Shaping a minibinder for deoxyribose-phosphate aldolase

The surface this binder covers is made largely of loops, with a few helix and strand residues alongside, and it mixes charged side chains, aromatic rings and exposed backbone. It belongs to deoxyribose-phosphate aldolase from a candidate phyla bacterium.

Target sequence: MKDINQYIDQTILRPDATRGEILAFLEGVSEHRFFAAVVNPCWVPIAASSLSKGIKICSVVGFPLGASSTNTKVFAAEDLVQMGCHEIDMVMNIGKLKDKDFKYVGQEIKAVAKACQGRVVKVIIETCLLTRDEKIAAAKLITENGAHFVKTSTGFSREGAKVEDVRLLRSTVGSDFGVKASGGVRTYAEAVQFIKVGANRIGTSSGAAIMSETQHS

The starting design is a helical minibinder of 63 residues: QPLSKEAEERLKELGFTEEERKALNDRFLKSPDEYYEYLRELMKEKGLKVPPRHQIGNFLRSP

Here is the predicted structure of the unmutated complex.
């Protein structure tokens, strides 16, 4: 697949990542020219000073549990904006979605989207914790409340991206809205399959391995 | 929160009038979705290439 690097949000979200590991990671992102680097919030300033021009900086809000208060998520989003993030991945409040408290979930997404001042907002629904109907309901709320992407998984739960979930999310949100597949995407074949069924972005820590496979074709 | 200064400056560069930019910002404060739909309508009227929803946040920032 041509330019697969432009689908890749290369990711390091380990809680124990050190400054040295972050710097080496950022060098790799620049070398491969991935679309974005995804780092924990405390590393955003280093990413902003270290990445090659044109590469986007992404960080996370309410990650990975989605259960911080709306005001805390809004403050975190504002903080990321000030530090130089171009894209923000927030985790939806999963328990409130299961309670069918759609007003709460929708208002929280809208509040975070407003705090991001027009920057790309991706909302993680944690598909492995949801029923099919809950995935559809969550995706619809996301399209209606100022976000730009629905995203499958944090990578910190029982399971990650599934082809059937990406297909379902694509059909739910339509052709214009973003779908990001993440969690357990390790190979070129997997990344290509997710893109074919509707992903516009792939979240992975295995981007270098994926790129090395393109060199053998 | 209003749209960023960077987004405001980009809209100026694309030929959006002061009235259009004010209307876009007011819609963003009220409803980000109405903002995106109106922005796309205005871009079409101006003959600009209309990016899909998932790209528009980056489109209004420096390349």
């Amino acid at each position: 697949m041509k330019d697969i690097n432009q689908y890749i949000d290369q990711t390091i979200l380990r809680p124990d990542a050190t400054r040295g590991e972050i710097l080496a990671f950022l060098e790799g992102v620049s070398e491969h020219r991935f679309f974005a680097a995804v780092v924990n919030p405390c590393w955003v300033p280093i990413a902003a000073s270290s990445l090659s021009k044109g590469i986007k900086i992404c960080s996370v809000v309410g990650f990975p549990l989605g259960a911080s208060s709306t005001n805390t998520k809004v403050f975190a989003a504002e903080d990321l904006v000030q530090m130089g993030c171009h894209e923000i991945d927030m985790v939806m409040n999963i328990g409130k979605l299961k309670d069918k408290d759609f007003k709460y979930v929708g208002q929280e997404i809208k509040a975070v989207a407003k705090a991001c001042q027009g920057r790309v907002v991706k909302v993680i629904i944690e598909t492995c914790l949801l029923t099919r109907d809950e995935k559809i309901a969550a995706a619809k709320l996301i399209t209606e409340n100022g976000a730009h992407f629905v995203k499958t998984s944090t990578g910190f739960s029982r399971e990650g991206a599934k082809v059937e979930d990406v297909r379902l999310l694509r059909s739910t949100v339509g052709s214009d809205f973003g779908v990001k597949a993440s969690g357990g995407v390790r190979t070129y074949a997997e990344a290509v399959q997710f893109i074919k069924v509707g992903a516009n972005r792939i979240g992975t820590s295995s981007g270098a391995a994926i790129m090395s496979e393109t060199q053998h074709s | 929160q209003p749209l960023s200064k960077e987004a405001e400056e980009r809209l100026k560069e694309l030929g959006f009038t002061e009235e259009e930019r004010k209307a876009l910002n007011d819609r963003f404060l009220k409803s980000p979705d109405e903002y995106y739909e109106y922005l796309r309508e205005l871009m079409k009227e101006k003959g600009l290439k209309v990016p899909p929803r998932h790209q528009i946040g980056n489109f209004l920032r420096s390349p």

All structures and outcomes here are computed predictions, and none has been tested in the lab. Each round mutates the best design so far and is compared with it.

Round 1. Binder Arg53 goes to His and Asn58 to Arg, both in the fourth helix. Arg53 hydrogen bonds to the backbone of target Ala147 and lies against Asp176 and Phe177, while its own backbone bonds to Asp176. Asn58 rests on target Lys56 and hydrogen bonds to Glu87. Swap in this pair and the design ends up a weaker binder in the prediction. It has no reliable placement on the target. Histidine may lack arginine's reach, and an arginine near target Lys56 may be repelled, but the two effects cannot be separated.

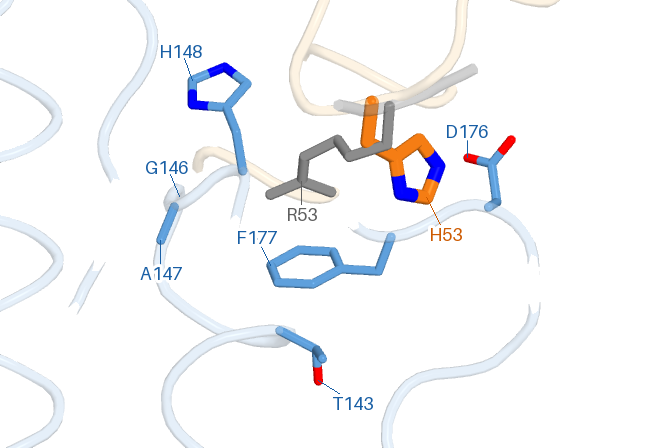
Binder Arg53 to His, laid onto the earlier design's pose near target Ala147, Asp176 and Phe177, with the old side chain gray, the new one orange and target residues blue. In every panel, a dashed line is a polar contact in that particular model; the description keeps to bonds found in a majority of the models.

Round 2. Binder Asp33 goes to Ser and His54 to Ile. Asp33, in the third helix, touches target Glu144 and Asn145 and hydrogen bonds to the backbone of Asn145 and Gly146. His54, in the fourth, nestles among target Phe149, Phe177, Gly178 and Asn200. Carrying both mutations, the binder is predicted to attach far less firmly. Its position becomes uncertain. Branched isoleucine may fit poorly where a flat ring sat, serine may be too short for the target's loop, or both.

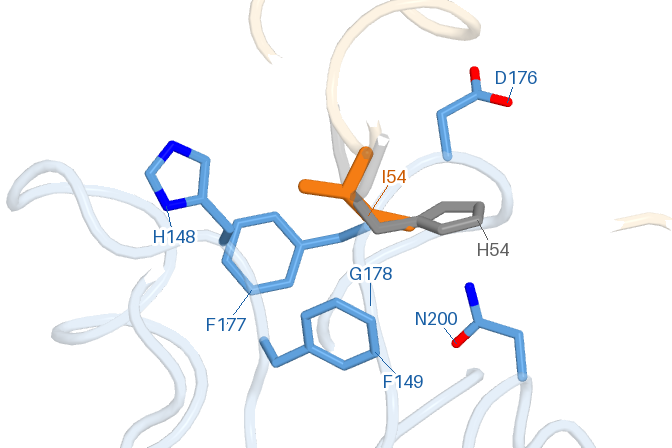
Binder His54 to Ile among target Phe149, Phe177, Gly178 and Asn200.

Round 3. Binder Arg61 goes to Gly. This fourth-helix arginine leans on target Arg119, putting like charges close together. When glycine is introduced into the best design so far, predicted binding declines sharply. No dependable bound structure emerges. Any relief from repulsion seems to be outweighed, perhaps because flexible glycine destabilizes the end of the helix.

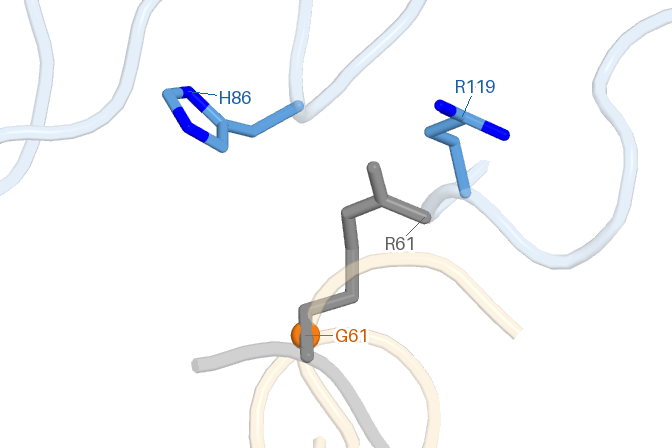
Binder Arg61 to Gly beside target His86 and Arg119.

Round 4. Binder Leu29 goes to Glu in the second helix, where the leucine's backbone hydrogen bonds to target Lys114. Swap in glutamate and the result is a stronger predicted binder, so Glu29 is carried forward. The backbone bond remains and no new contact appears, so the contacts do not explain the gain. A negative charge may simply suit the neighborhood of the target's lysines.

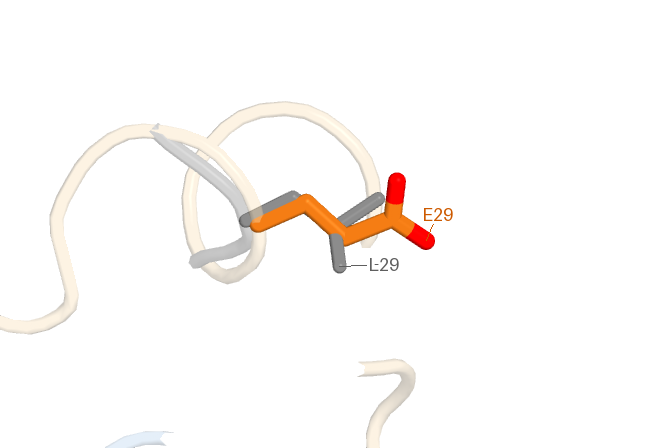
Binder Leu29 to Glu, with no target residue close enough to be drawn.

Round 5. Binder Lys30 goes to Tyr and Ser62 to Arg. Lys30, in the second helix, only grazes target Lys114, and Ser62, in the tail, has no lasting contact. Carrying these mutations, the binder is expected to attach less firmly, and they are dropped. The backbone of Tyr30 hydrogen bonds to target Lys110, while Arg62 finds no steady partner. These contacts offer no clear reason for the decline.

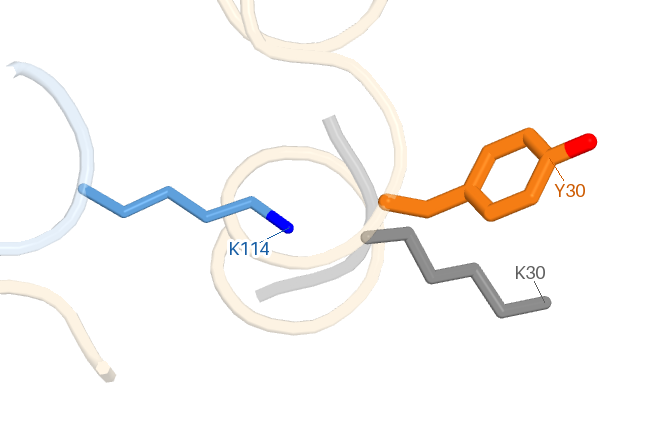
Binder Lys30 to Tyr near target Lys114.

Round 6. Binder Arg53 goes to Met, with no other change. The arginine spans from the backbone of target Ala147 to Asp176 and Phe177. When methionine is introduced, modelled binding declines steeply. The binder can no longer be placed with confidence. Methionine is long and flexible but has no charge or side-chain hydrogen bond donor, which suggests that this site depends on arginine's polar tip.

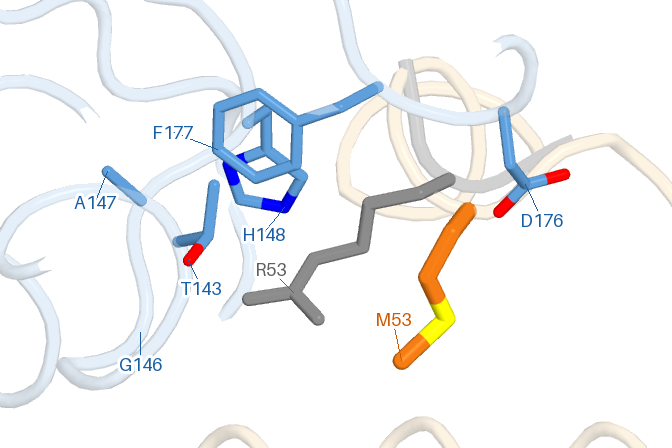
Binder Arg53 to Met, laid onto the earlier design's pose near target Ala147, Asp176 and Phe177.

Round 7. Binder Arg53 goes to Thr and Gly57 to Gln. Arg53 engages target Ala147, Asp176 and Phe177, and Gly57, a helical turn later, brushes target Gly118, Val120 and His148. Swap in both and the design ends up a much weaker predicted binder. There is no trustworthy complex to inspect. Threonine probably cannot replace arginine's contacts, and glutamine may crowd a spot where the helix passes close to the target.

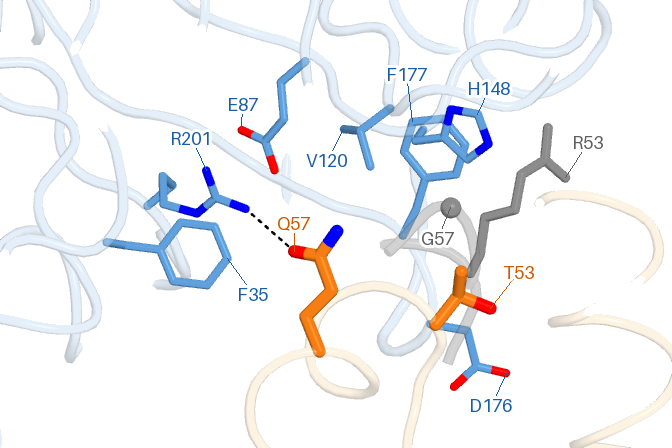
Binder Arg53 to Thr and Gly57 to Gln, with target Val120, His148, Asp176 and Phe177.

Round 8. Binder Arg61 goes to Glu, reversing the charge that rests against target Arg119. Carrying glutamate, the binder is predicted to attach about as firmly as before, and the best design so far keeps Arg61. Glu61 still touches target Arg119. Elsewhere, binder Glu6 gains a salt bridge to that arginine, and binder Ser4 pairs backbone to backbone with target Gln117. Since the reversal changes so little, charge is probably not the main concern at position 61.

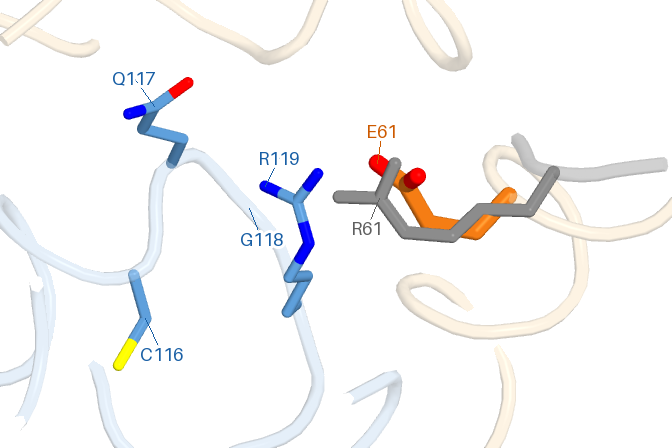
Binder Arg61 to Glu beside target Gln117, Gly118 and Arg119.

Round 9. Binder Gln1 goes to Met and Gly57 to Asn. Gln1, at the tip of the opening loop, hydrogen bonds to target Glu78, while Gly57 skims target Gly118, Val120 and His148. When the pair is introduced, computed binding falls a long way. The bound arrangement is unresolved. As in round 7, a side chain at position 57 may push the helix off the target, although neither round changes that glycine alone.

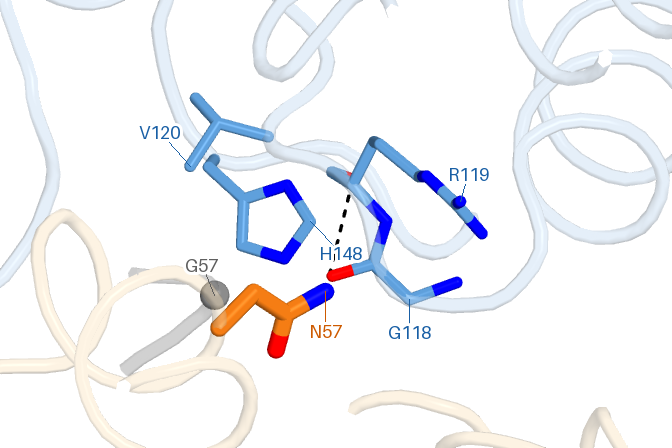
Binder Gly57 to Asn near target Gly118, Val120 and His148.

Round 10. Binder Asp33 goes to Asn. The aspartate sits against target Asn145 and hydrogen bonds to the backbone of Asn145 and Gly146. Swap in asparagine and the design ends up a stronger predicted binder, so Asn33 joins Glu29. It hydrogen bonds to the backbone of target Thr143, Glu144 and Gly146. Asparagine is about the same size as aspartate but can donate hydrogen bonds through its amide, which likely suits the carbonyl oxygens exposed where the target's helix ends.

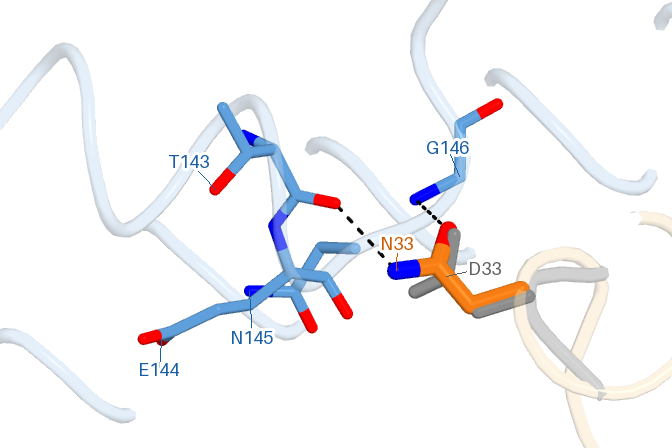
Binder Asp33 to Asn facing target Thr143 through Gly146.

Round 11. Binder Asn33 goes to Leu, replacing the residue that bonds to the backbone of target Thr143, Glu144 and Gly146. Carrying leucine, the binder is expected to hold on less firmly, so Asn33 stays. Leu33 merely rests on target Glu144, and binder Pro32 and Tyr36 lose touch with target Gly146. New hydrogen bonds from binder Ser4 to target Gln117 and binder Arg53 to target Thr143 do not appear to compensate. Polar bonding at position 33 seems to matter more than filling space.

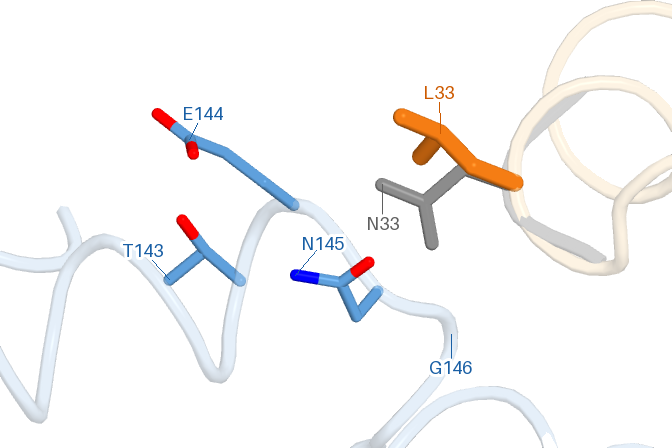
Binder Asn33 to Leu facing target Thr143 through Gly146.

Round 12. Binder Glu6 goes to Gln and Arg61 to Lys. Glu6, in the first helix, has only a glancing contact with target Arg119. Arg61 lies along that same residue and, in this design, hydrogen bonds to the backbone of target Gln117. When both mutations are introduced, predicted binding holds roughly steady, and neither is kept. Lys61 stays against target Arg119 without the bond to Gln117. Binder Ser4 gains a backbone bond to target Gln117, while binder Tyr36 leaves target Gly146. These conservative changes may amount to an even trade.

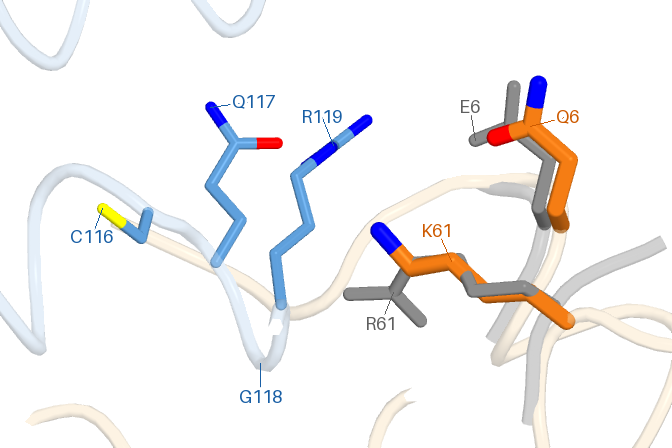
Binder Arg61 to Lys and Glu6 to Gln around target Gln117 and Arg119.

Round 13. Binder Leu3 goes to Ile and Arg61 to Ser. Leu3, in the opening loop, lightly touches target Gln117 and Gly118, while Arg61 contacts target Gln117 and Arg119. Swap in these two and the design ends up a far stronger predicted binder, so both are carried forward. Ile3 just brushes target Gln117, and Ser61 has no persistent contact. Binder Gln1 leaves target Glu78 and Ala115 and, along with binder Ser4, bonds through its backbone to target Gln117. Binder Pro52 settles on target Asp176, while binder Tyr36 loses target Gly146. Serine may remove a bulky, like-charged neighbor of target Arg119 without glycine's floppiness, and isoleucine may favor an extended loop, but neither can be credited alone.

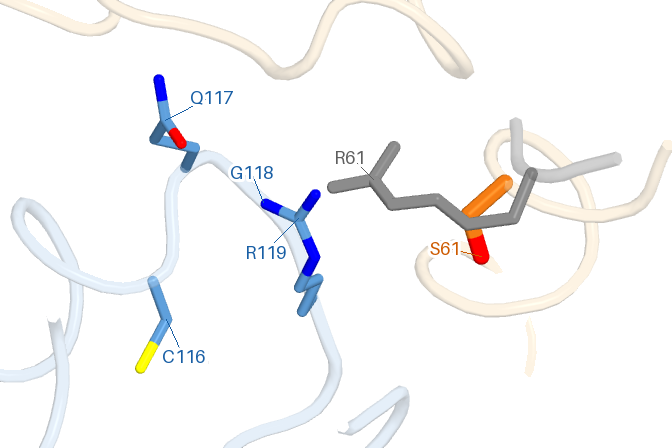
Binder Arg61 to Ser beside target Gln117, Gly118 and Arg119.

Round 14. Binder Pro32 goes to Ile and Pro52 to Asp. Pro32, in the third helix, sits against target Lys110 and Lys114. Pro52, in the loop before the fourth helix, rests on target Asp176. Carrying this pair, the binder is predicted to attach much less firmly. Where it would sit is unclear. Asp52 could repel target Asp176, and losing either proline could loosen the local backbone.

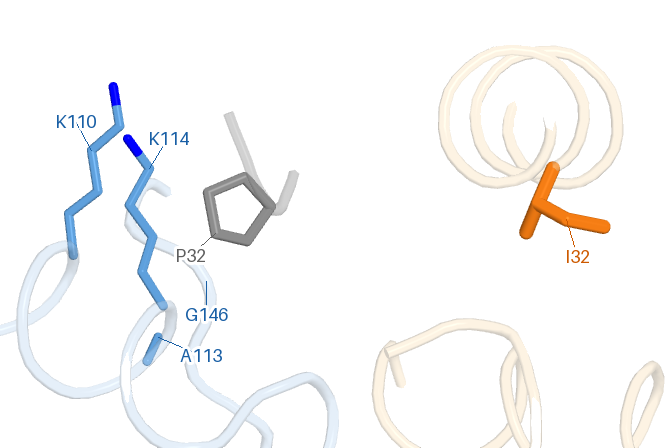
Binder Pro32 to Ile, laid onto the earlier design's pose near target Lys110, Ala113 and Lys114.

Round 15. Binder Phe28 goes to Leu. Its ring reaches from the second helix across target Lys114, Gln117 and Gly118. When leucine is introduced, modelled binding declines, and Phe28 stays. Leu28 reaches only target Gln117. Binder Pro32 and Tyr36 gain contacts with target Ala113 and Gly146, respectively, but binder Ser4 loses its bond to target Gln117, and binder Asn33 and Pro52 no longer lie snugly against target Glu144 and Asp176. The smaller side chain probably covers this patch less well and lets the binder shift.

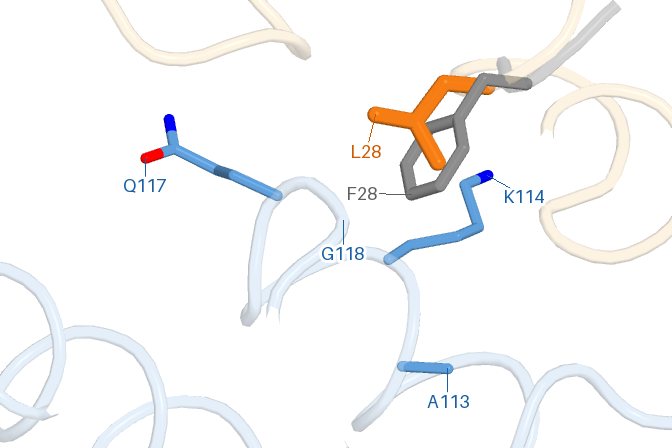
Binder Phe28 to Leu against target Lys114, Gln117 and Gly118.

Round 16. Binder Phe28 goes to Tyr, adding a hydroxyl to the ring that covers target Lys114, Gln117 and Gly118. Swap in tyrosine and the design ends up a far weaker predicted binder, so it is set aside. Tyr28 keeps only target Lys114. Binder Glu29 trades its backbone bond to that lysine for a salt bridge, and binder Pro32 loses contact with it. Binder Gln1 releases target Gln117, while binder Pro2 pairs with the backbone of target Gly118. The hydroxyl may have no room here, forcing the ring and its neighbors to rearrange.

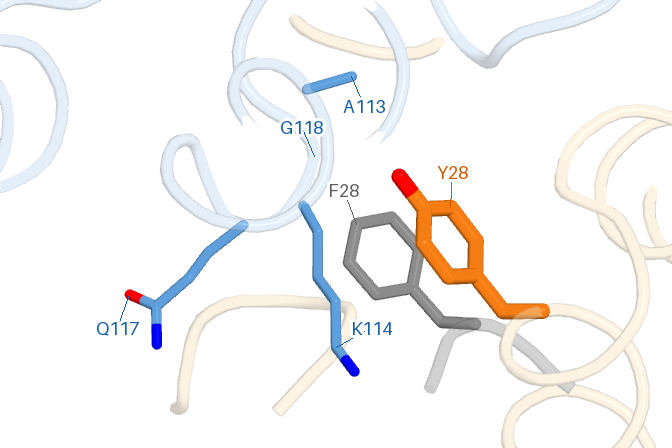
Binder Phe28 to Tyr against target Lys114, Gln117 and Gly118.

The best design overall comes from round 13. It carries Leu3 to Ile, Leu29 to Glu, Asp33 to Asn and Arg61 to Ser, has a confidently modelled interface, and is predicted to bind far better than the start.

Final sequence: QPISKEAEERLKELGFTEEERKALNDRFEKSPNEYYEYLRELMKEKGLKVPPRHQIGNFLSSP

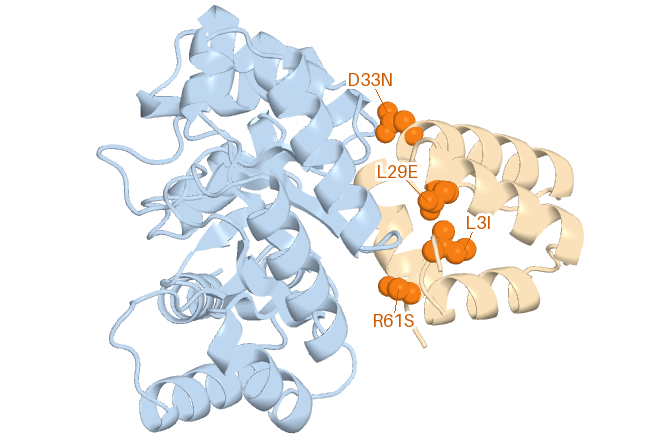
The whole final complex, with the target pale blue, the binder pale orange and the side chains that differ from the start as orange spheres.

The predictions favor a binder that meets this target's exposed backbone with well-placed hydrogen bonds. Single mutations give the clearest preferences: arginine over methionine at binder position 53, reaching target Ala147 and Asp176; asparagine over aspartate or leucine at 33, facing target Thr143 through Gly146; and phenylalanine over leucine or tyrosine at 28, covering target Lys114, Gln117 and Gly118. Glutamate is also favored over leucine at 29, for less obvious reasons.

Paired mutations give softer support for keeping binder His54 against the target's phenylalanines, Asn58 by target Glu87, tiny Gly57, and the prolines at 32 and 52. Small, polar serine at 61 is favored in combination with isoleucine at 3. The predictions argue most strongly against losing the arginine at 53, adding a hydroxyl to the ring at 28 and placing glycine at 61, and more tentatively against a side chain at 57 or an acid beside target Asp176.